# Substitutions in a minibinder against a ParB/Sulfiredoxin domain-containing protein

The target was a ParB/Sulfiredoxin domain-containing protein from Pseudomonadota.

Target sequence: MLCALPVHFVRSDAILPNECHYPEHAASLAETLRREQLWRIPIVLECNSLAVMDGHHRLQAALQLKLAYVPCLLLGYGDVEVIATREGYLVTPQEIVRRARAQDLYPPKTTRHRFPSALPTCNVSVCLL

Starting binder sequence: MSKEEIKELYNRFMNEVTKTFQDLVNSLRRKGELTPDVLKAVKEMFKIIREALEAGYKAVMAL

Predicted complex (target, then binder):
């Protein structure tokens, strides 16, 4: 169960996106975070590279709000399925990590991760991040 | 003690520390005492405690 995993506070500038984002969606999330002052869902990262598995728009929102840290879960791909949702792109764990390290981003909505259970809530006050 | 129990203890302790600092910030805000300098100090203390807890957790999990 993902709810049994430790929540880590990871520096926002160490997290590696691998997929482009929609700026309007990131701005909307930043506005919600600023208004509510509550980070509800941890970002999910590959444990070695810190490549994003889930939370690309939340990462951008954190950067817009200049948060130093974000709550994260760290996982390996052993229990996570990932598929391509855009034709013509190779989507594998290895290619995702390669793109994250090279900053060779997929277009938006290219990857979809399936986790073994629902993502837990962490409900951390934004003012402490 | 099992690795699962150690993870549970870490999560409980981190949650309690986080709640304590959230309550502190809220209390200071209600009193009108949450200046930028005070918030910066509170954030730094929270960071130090998180790092110490994570270091202890990593050390115990490596046994």
């Amino acid at each position: 169960m993902l709810c049994a995993l430790p929540v880590h506070f990871v520096r926002s500038d160490a997290i590696l996106p691998n997929e482009c984002h929609y700026p309007e969606h990131a701005a909307s999330l930043a506005e919600t975070l600023r208004r509510e002052q509550l980070w509800r869902i941890p970002i999910v990262l590959e444990c070695n590279s810190l490549a994003v598995m889930d939370g690309h728009h939340r990462l951008q929102a954190a950067l817009q709000l200049k948060l130093a840290y974000v709550p994260c879960l760290l996982l390996g791909y052993g229990d996570v399925e990932v598929i391509a949702t855009r034709e013509g792109y190779l989507v594998t764990p290895q290619e995702i990590v390669r793109r994250a390290r090279a900053q060779d981003l997929y277009p938006p909505k290219t990857t979809r991760h399936r986790f073994p259970s629902a993502l837990p809530t962490c409900n951390v006050s934004v003012c402490l991040l | 003690m099992s690795k699962e129990e150690i993870k549970e203890l870490y999560n409980r302790f981190m949650n309690e520390v986080t709640k304590t600092f959230q309550d502190l910030v809220n209390s200071l805000r209600r009193k009108g005492e949450l200046t930028p300098d005070v918030l910066k100090a509170v954030k730094e203390m929270f960071k130090i405690i998180r790092e110490a807890l994570e270091a202890g957790y990593k050390a115990v999990m490596a046994l």

All structures and binding outcomes described here were predicted computationally, not measured.

## 1. Q22L/F46L

In the starting design, the first template, binder Gln22 on helix 1 hydrogen-bonded to the backbone of target Ser125 and lay against Ser125 and Leu128. Binder Phe46 on helix 2 contacted target Phe9 and Leu128. When Q22L/F46L was introduced, predicted binding declined sharply, and the variant could not be placed reliably on the target. Losing the hydrogen bond, the aromatic ring or both may have been responsible.

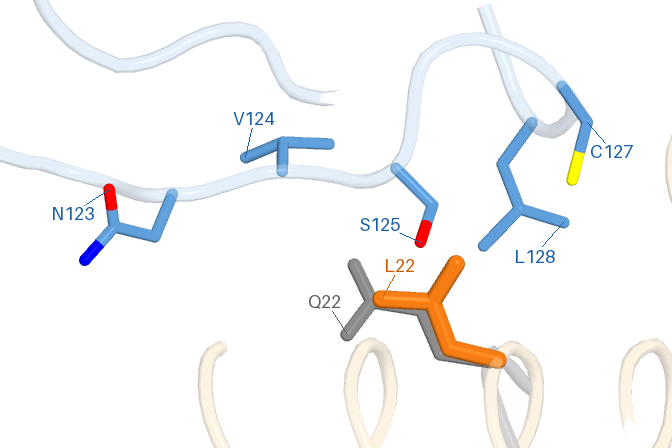
Q22L overlaid on the template's pose near target Ser125 and Leu128, with the old side chain gray, the new one orange and target residues blue. In every panel, a dashed line is a polar contact in that particular model; the text follows the consensus of the predictions, so the two can differ.

## 2. N11A

Binder Asn11, on helix 1, formed a hydrogen bond to the backbone of target Leu5. In silico, the affinity of the N11A variant improved over the template. Ala11 rested on target Pro6, binder Arg50 gained contact with target Tyr69, and binder Tyr57 moved from target Pro6 to His8. A small nonpolar group probably suited the proline ring better than an amide did. This variant became the template.

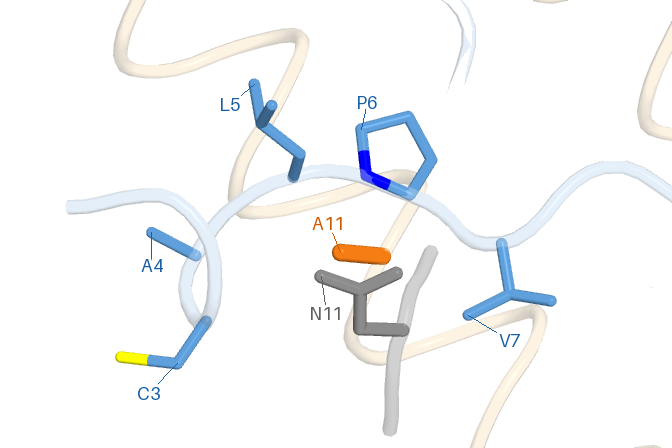
N11A beside target Leu5 and Pro6.

## 3. Q22Y

Binder Gln22 contacted target Val124, Ser125 and Leu128 and hydrogen-bonded to the Ser125 backbone. Predicted affinity after Q22Y stood below that of the template. Tyr22 touched only Ser125 and made no hydrogen bond, suggesting that a rigid ring could not follow this surface as a flexible chain could.

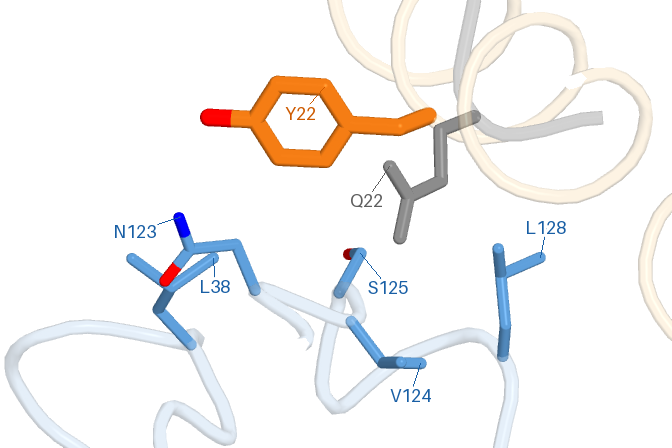
Q22Y with target Val124, Ser125 and Leu128.

## 4. E54L

Binder Glu54, on helix 2, lay against target His8 and hydrogen-bonded to it. The E54L variant roughly matched the template in predicted binding. Leu54 only grazed His8, and the contacts of binder Arg50 with target Tyr69 and binder Tyr57 with target His8 were lost. The hydrogen bond apparently added little, perhaps because water competes for such bonds. Glu54 was retained.

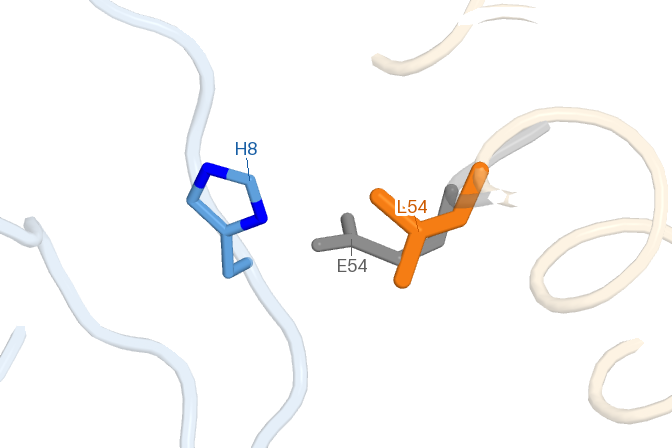
E54L next to target His8.

## 5. K7F

Binder Lys7, on helix 1, made marginal contact with target Ala4 and Pro6. The K7F variant was expected to bind more weakly than the template. Phe7 settled against target Leu5 and Pro6, and binder Tyr10 and Thr18 reached target His8 and Phe9, respectively. However, binder Met14, Gln22 and Arg50 lost their respective packing against target Phe9, Ser125 and Tyr69. Accommodating the ring may have disturbed the fit elsewhere.

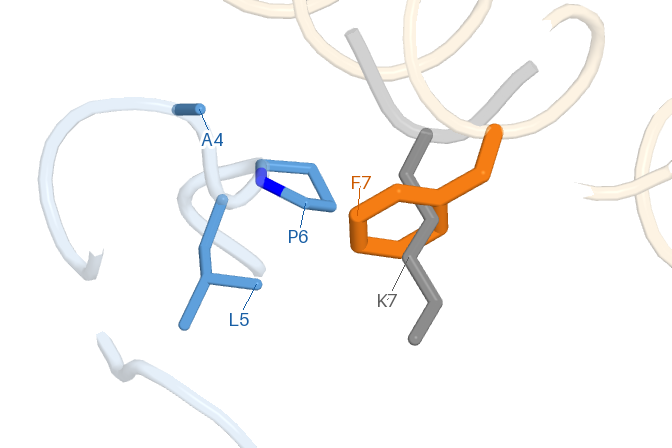
K7F with target Ala4, Leu5 and Pro6.

## 6. A11M/R29F

Binder Ala11 rested on target Pro6, while Arg29, farther along helix 1, only brushed target Cys127. With A11M/R29F in the template, modelled binding declined. Met11 touched target Ala4 and Pro6, and binder Tyr10 reached target His8, but Phe29 found no stable partner. Crowding at position 11 was a plausible cause, although the two substitutions were not separated.

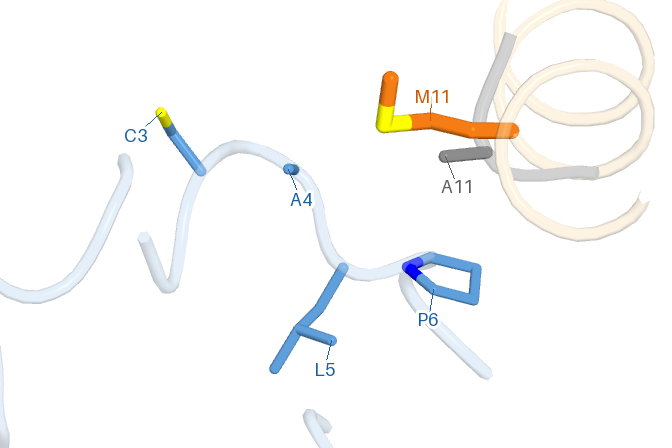
A11M near target Ala4 and Pro6.

## 7. F46P/R50K

On helix 2, binder Phe46 contacted target Phe9 and Leu128, and binder Arg50 contacted target Phe9 and Tyr69. The computed affinity of the F46P/R50K variant fell far below the template's, and no dependable binding arrangement emerged. Proline lacks the backbone NH that helices rely on and may have distorted helix 2, though losing either original side chain could also have mattered.

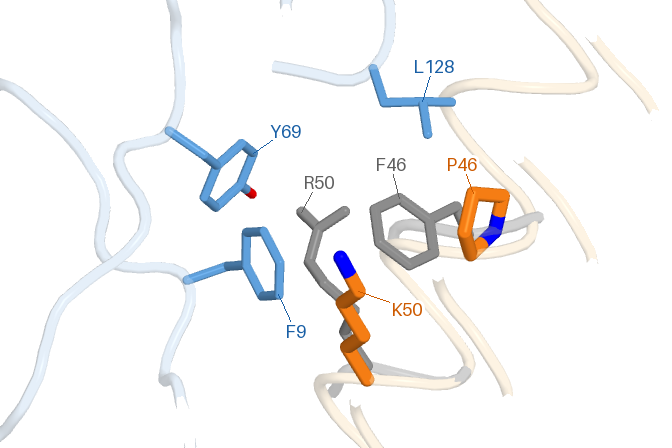
F46P/R50K superimposed on the template's pose, with target Phe9, Tyr69 and Leu128.

## 8. E8L

Binder Glu8, on helix 1, scarcely reached target Ala4. Predicted affinity after E8L stood above that of the template. Leu8 remained just as peripheral, so its own contacts did not explain the gain. Elsewhere, binder Asn15 gained a hydrogen bond to the target Leu5 backbone and contact with Pro6, and binder Met14 switched from target Phe9 to Pro6. Binder Tyr10 and Lys47 left target Pro6 and Tyr69, respectively. The benefit may have come from a subtle reseating of helix 1. The new template carried E8L/N11A.

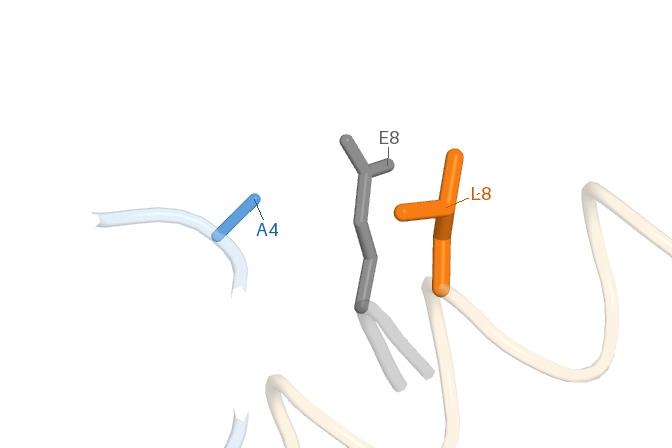
E8L beside target Ala4.

## 9. A11N/D37E

Binder Ala11 lay on target Pro6, whereas binder Asp37, on helix 2, had no consistent target contact. The A11N/D37E variant underperformed the template in the predictions. Glu37 remained unengaged, while Asn11 touched Pro6 and hydrogen-bonded to the backbone of target Ala4 and Leu5. Binder Asn15 lost its bond to Leu5, and both it and binder Met14 lost contact with Pro6. The new hydrogen bonds apparently did not compensate.

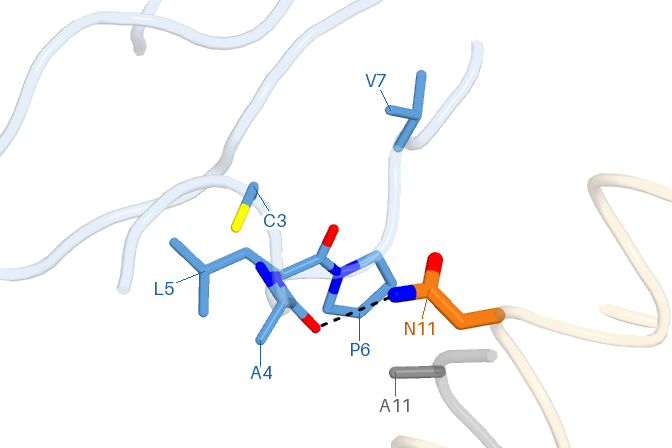
A11N with target Ala4, Leu5 and Pro6.

## 10. A11N

Here only binder Ala11, on target Pro6, was replaced. Weaker binding was expected of the A11N variant than of the template. Asn11 still touched Pro6, but the same Met14 and Asn15 contacts disappeared, while binder Tyr10, Met14 and Lys47 regained their starting partners. Asparagine alone was thus enough to lower predicted affinity, possibly because its larger, polar side chain kept helix 1 from seating as well.

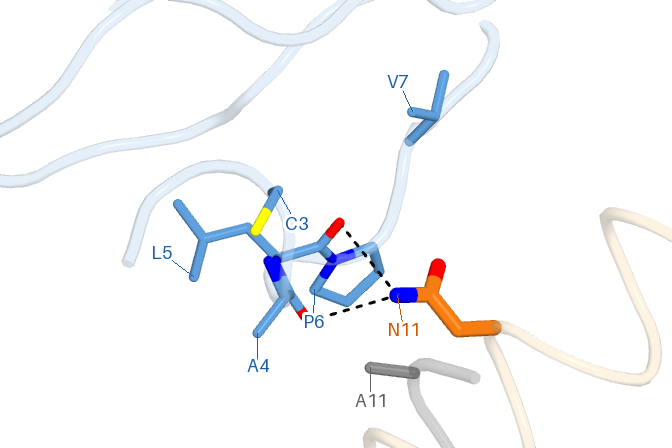
A11N alongside target residues Cys3 to Val7.

## 11. V42A

Binder Val42, on helix 2, made only glancing contact with target Leu128. When V42A was introduced, predicted binding declined. Ala42 had no lasting target contact, and binder Val25 on helix 1 lost its contact with Leu128. Val42 may therefore have supported the nonpolar side chains around that leucine while hardly touching it.

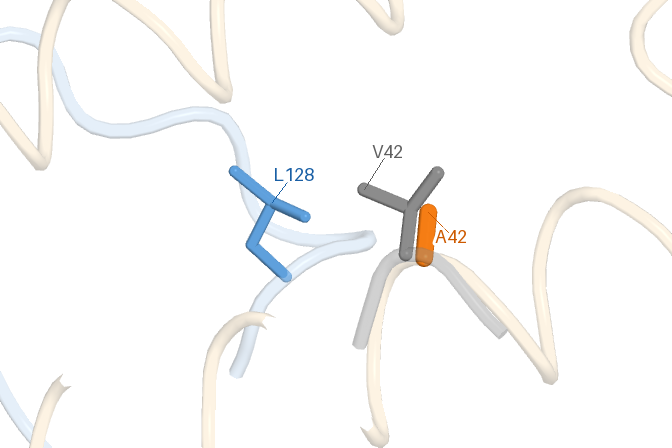
V42A near target Leu128.

## 12. T18I/Q22M

On helix 1, binder Thr18 contacted target Phe9. In this template, binder Gln22 touched target Val124 and hydrogen-bonded to the Asn123 backbone. In silico, the affinity of the T18I/Q22M variant improved greatly over the template.

Ile18 covered target Val7 and Phe9, and Met22 spanned target Phe9, Val124, Ser125 and Leu128. Binder Phe21 gained contact with target Leu128, binder Arg29 reached target Gln37, and binder Asn26 took over the bond to Asn123. Replacing two polar side chains probably buried this largely hydrophobic patch more completely, although neither substitution could be credited alone. Both were carried into the template.

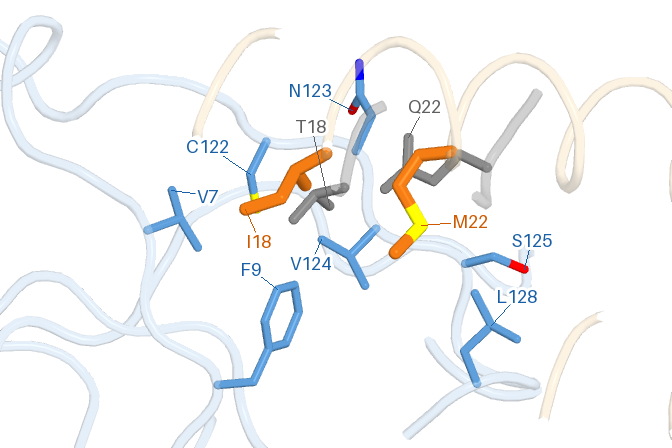
T18I/Q22M with target Val7, Phe9, Val124, Ser125 and Leu128.

## 13. F21G/R29V

Binder Phe21 and Arg29, both on helix 1, lay against target Leu128 and Gln37, respectively. The F21G/R29V variant fell far short of the template in predicted binding. Neither new residue held a target contact, though binder Asn26 gained a hydrogen bond to target Ser125. Glycine probably left Leu128 less covered and may have loosened the helix, but the share due to R29V was unresolved.

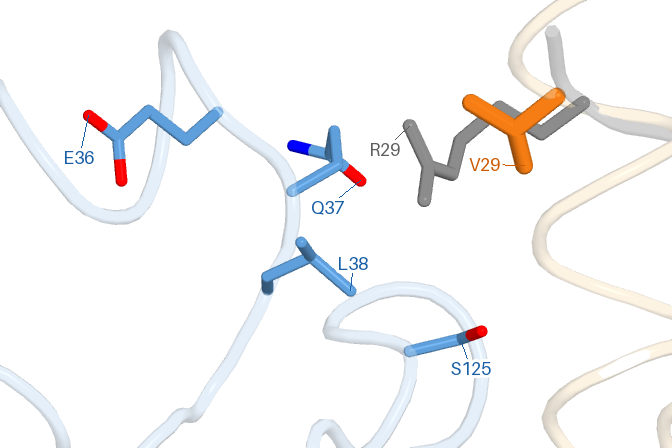
R29V near target Glu36, Gln37 and Leu38.

## 14. N26H

Binder Asn26, on helix 1, hydrogen-bonded to the backbone of target Asn123. The N26H variant was expected to bind about as tightly as the template. His26 preserved the bond and added contact with target Ser125, while binder Val25 lost contact with target Leu128. These changes may have offset each other, and the template was kept.

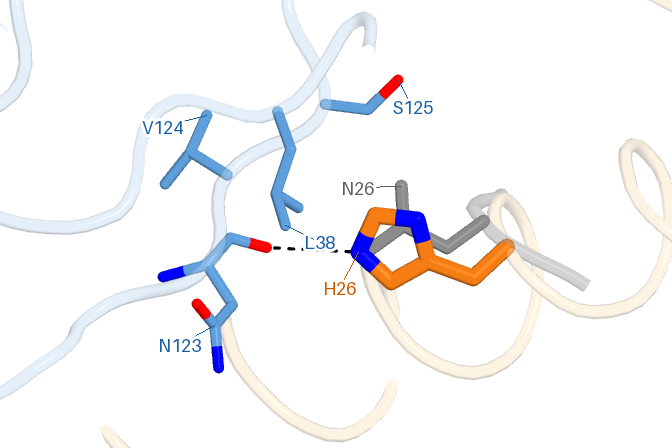
N26H with target Asn123 and Ser125.

## 15. N26F

Binder Asn26, bonded to the target Asn123 backbone, was next replaced by phenylalanine. With N26F introduced, modelled binding held about steady. Phe26 exchanged the hydrogen bond for packing against target Leu38 and Ser125, and binder Val25 again lost target Leu128. The position appeared to accept polar or nonpolar contacts, and Asn26 was retained.

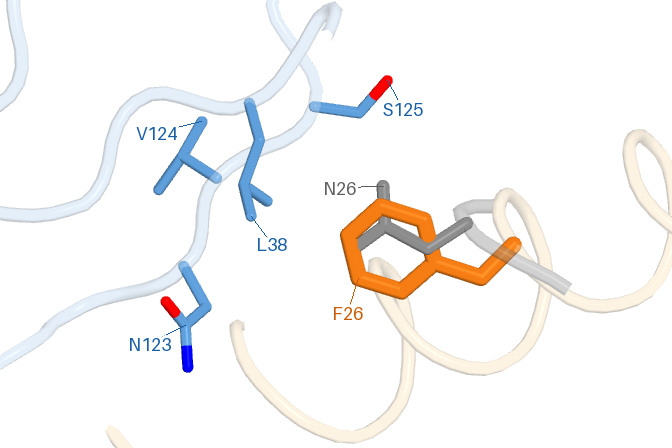
N26F with target Leu38, Asn123 and Ser125.

## 16. I18K/F46M

Binder Ile18 contacted target Val7 and Phe9, and binder Phe46 bridged target Phe9 and Leu128. The computed affinity of the I18K/F46M variant declined steeply relative to the template, and its position on the target was uncertain. Burying a lysine charge in a hydrophobic patch was probably costly, and removal of the Phe46 ring may have added to the loss.

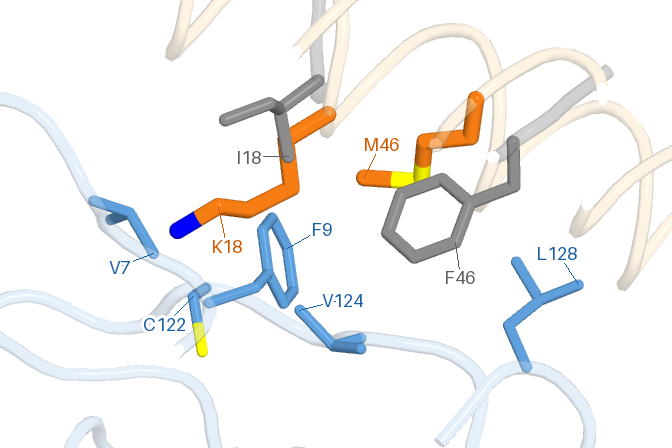
I18K/F46M overlaid on the template's pose, with target Val7, Phe9 and Leu128.

## 17. R50F

Binder Arg50 lay against target Phe9 and Tyr69 and hydrogen-bonded to Tyr69. Predicted affinity after R50F stood far below that of the template. Phe50 touched both rings but made no hydrogen bond. Packing alone thus seemed insufficient, pointing to a role for arginine's charged guanidinium group, which can donate hydrogen bonds and interact favorably with aromatic faces.

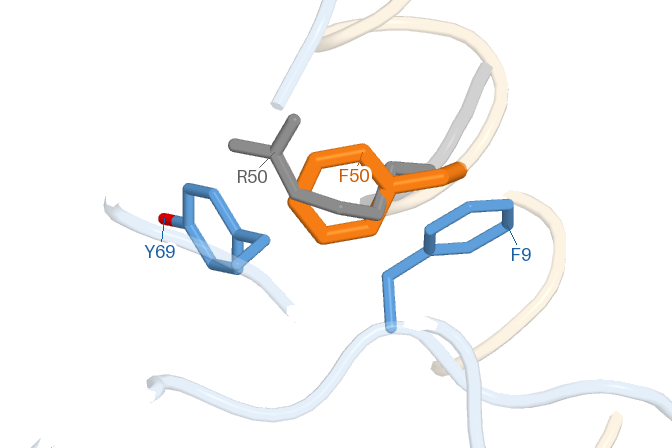
R50F with target Phe9 and Tyr69.

## 18. R29N/R50I

Binder Arg29 contacted target Gln37, and binder Arg50 engaged target Phe9 and Tyr69. The R29N/R50I variant was predicted to underperform the template by a wide margin. Asn29 had no stable contact, and Ile50 touched both rings without the hydrogen bond. The binder also shifted: its Asn15 left target Leu5 and Pro6, its Met14 moved from Pro6 to Phe9, and its Tyr10 met Pro6 and His8. The result was consistent with a need for Arg50, although R29N may have contributed.

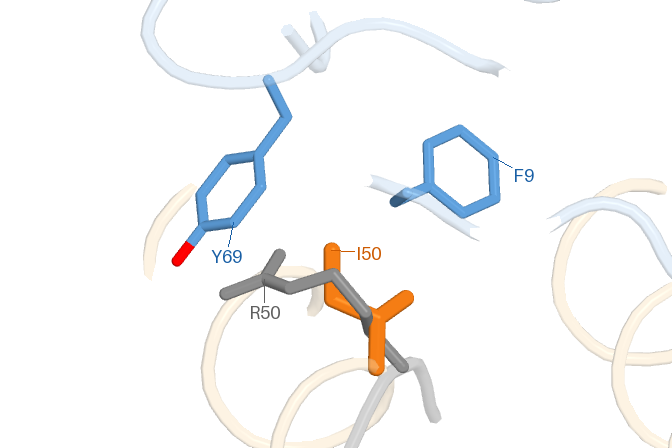
R50I beside target Phe9 and Tyr69.

## Final design and target preferences

The best design was variant 12, which carried E8L/N11A/T18I/Q22M. It had a confidently modelled interface and was predicted to bind far more tightly than the starting design.

Final binder sequence: MSKEEIKLLYARFMNEVIKTFMDLVNSLRRKGELTPDVLKAVKEMFKIIREALEAGYKAVMAL

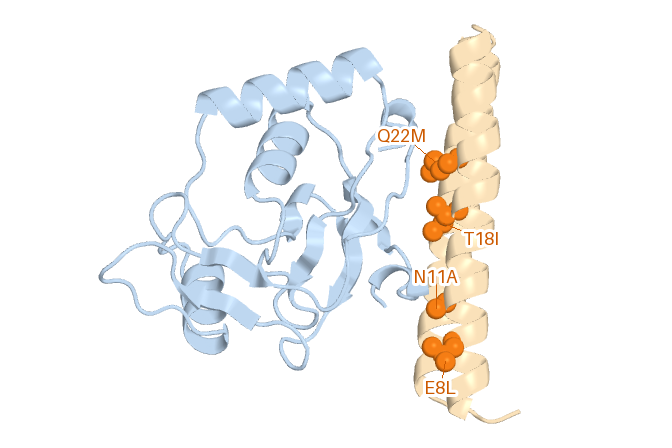
The final complex, with the target pale blue, the binder pale orange and side chains that differ from the start shown as orange spheres.

The predictions favored a hydrophobic center over target Val7, Phe9, Val124 and Leu128. The binder supplied it with branched Ile18, flexible Met22, aromatic Phe21 and Phe46, and Val25, apparently supported by Val42. Evidence for Ile18, Phe21, Met22 and Phe46 came from paired substitutions, so their individual weights remained uncertain. Beside this center, arginine was favored at binder position 50, where it both packed against and hydrogen-bonded to target Tyr69.

At the target's Leu5–Val7 loop, the predictions favored a small residue, alanine, at binder position 11, leucine over glutamate at position 8, and a fit that let binder Asn15 bond to the target backbone. Binder positions 26 and 54 tolerated the replacements tried. The predictions argued against aromatic rings at positions 7 and 22, larger side chains at 11, a smaller one at 42 and nonpolar replacements for Arg50. On paired evidence, they also argued against a charge at 18, removal of the rings at 21 and 46, and glycine or proline within the binding helices.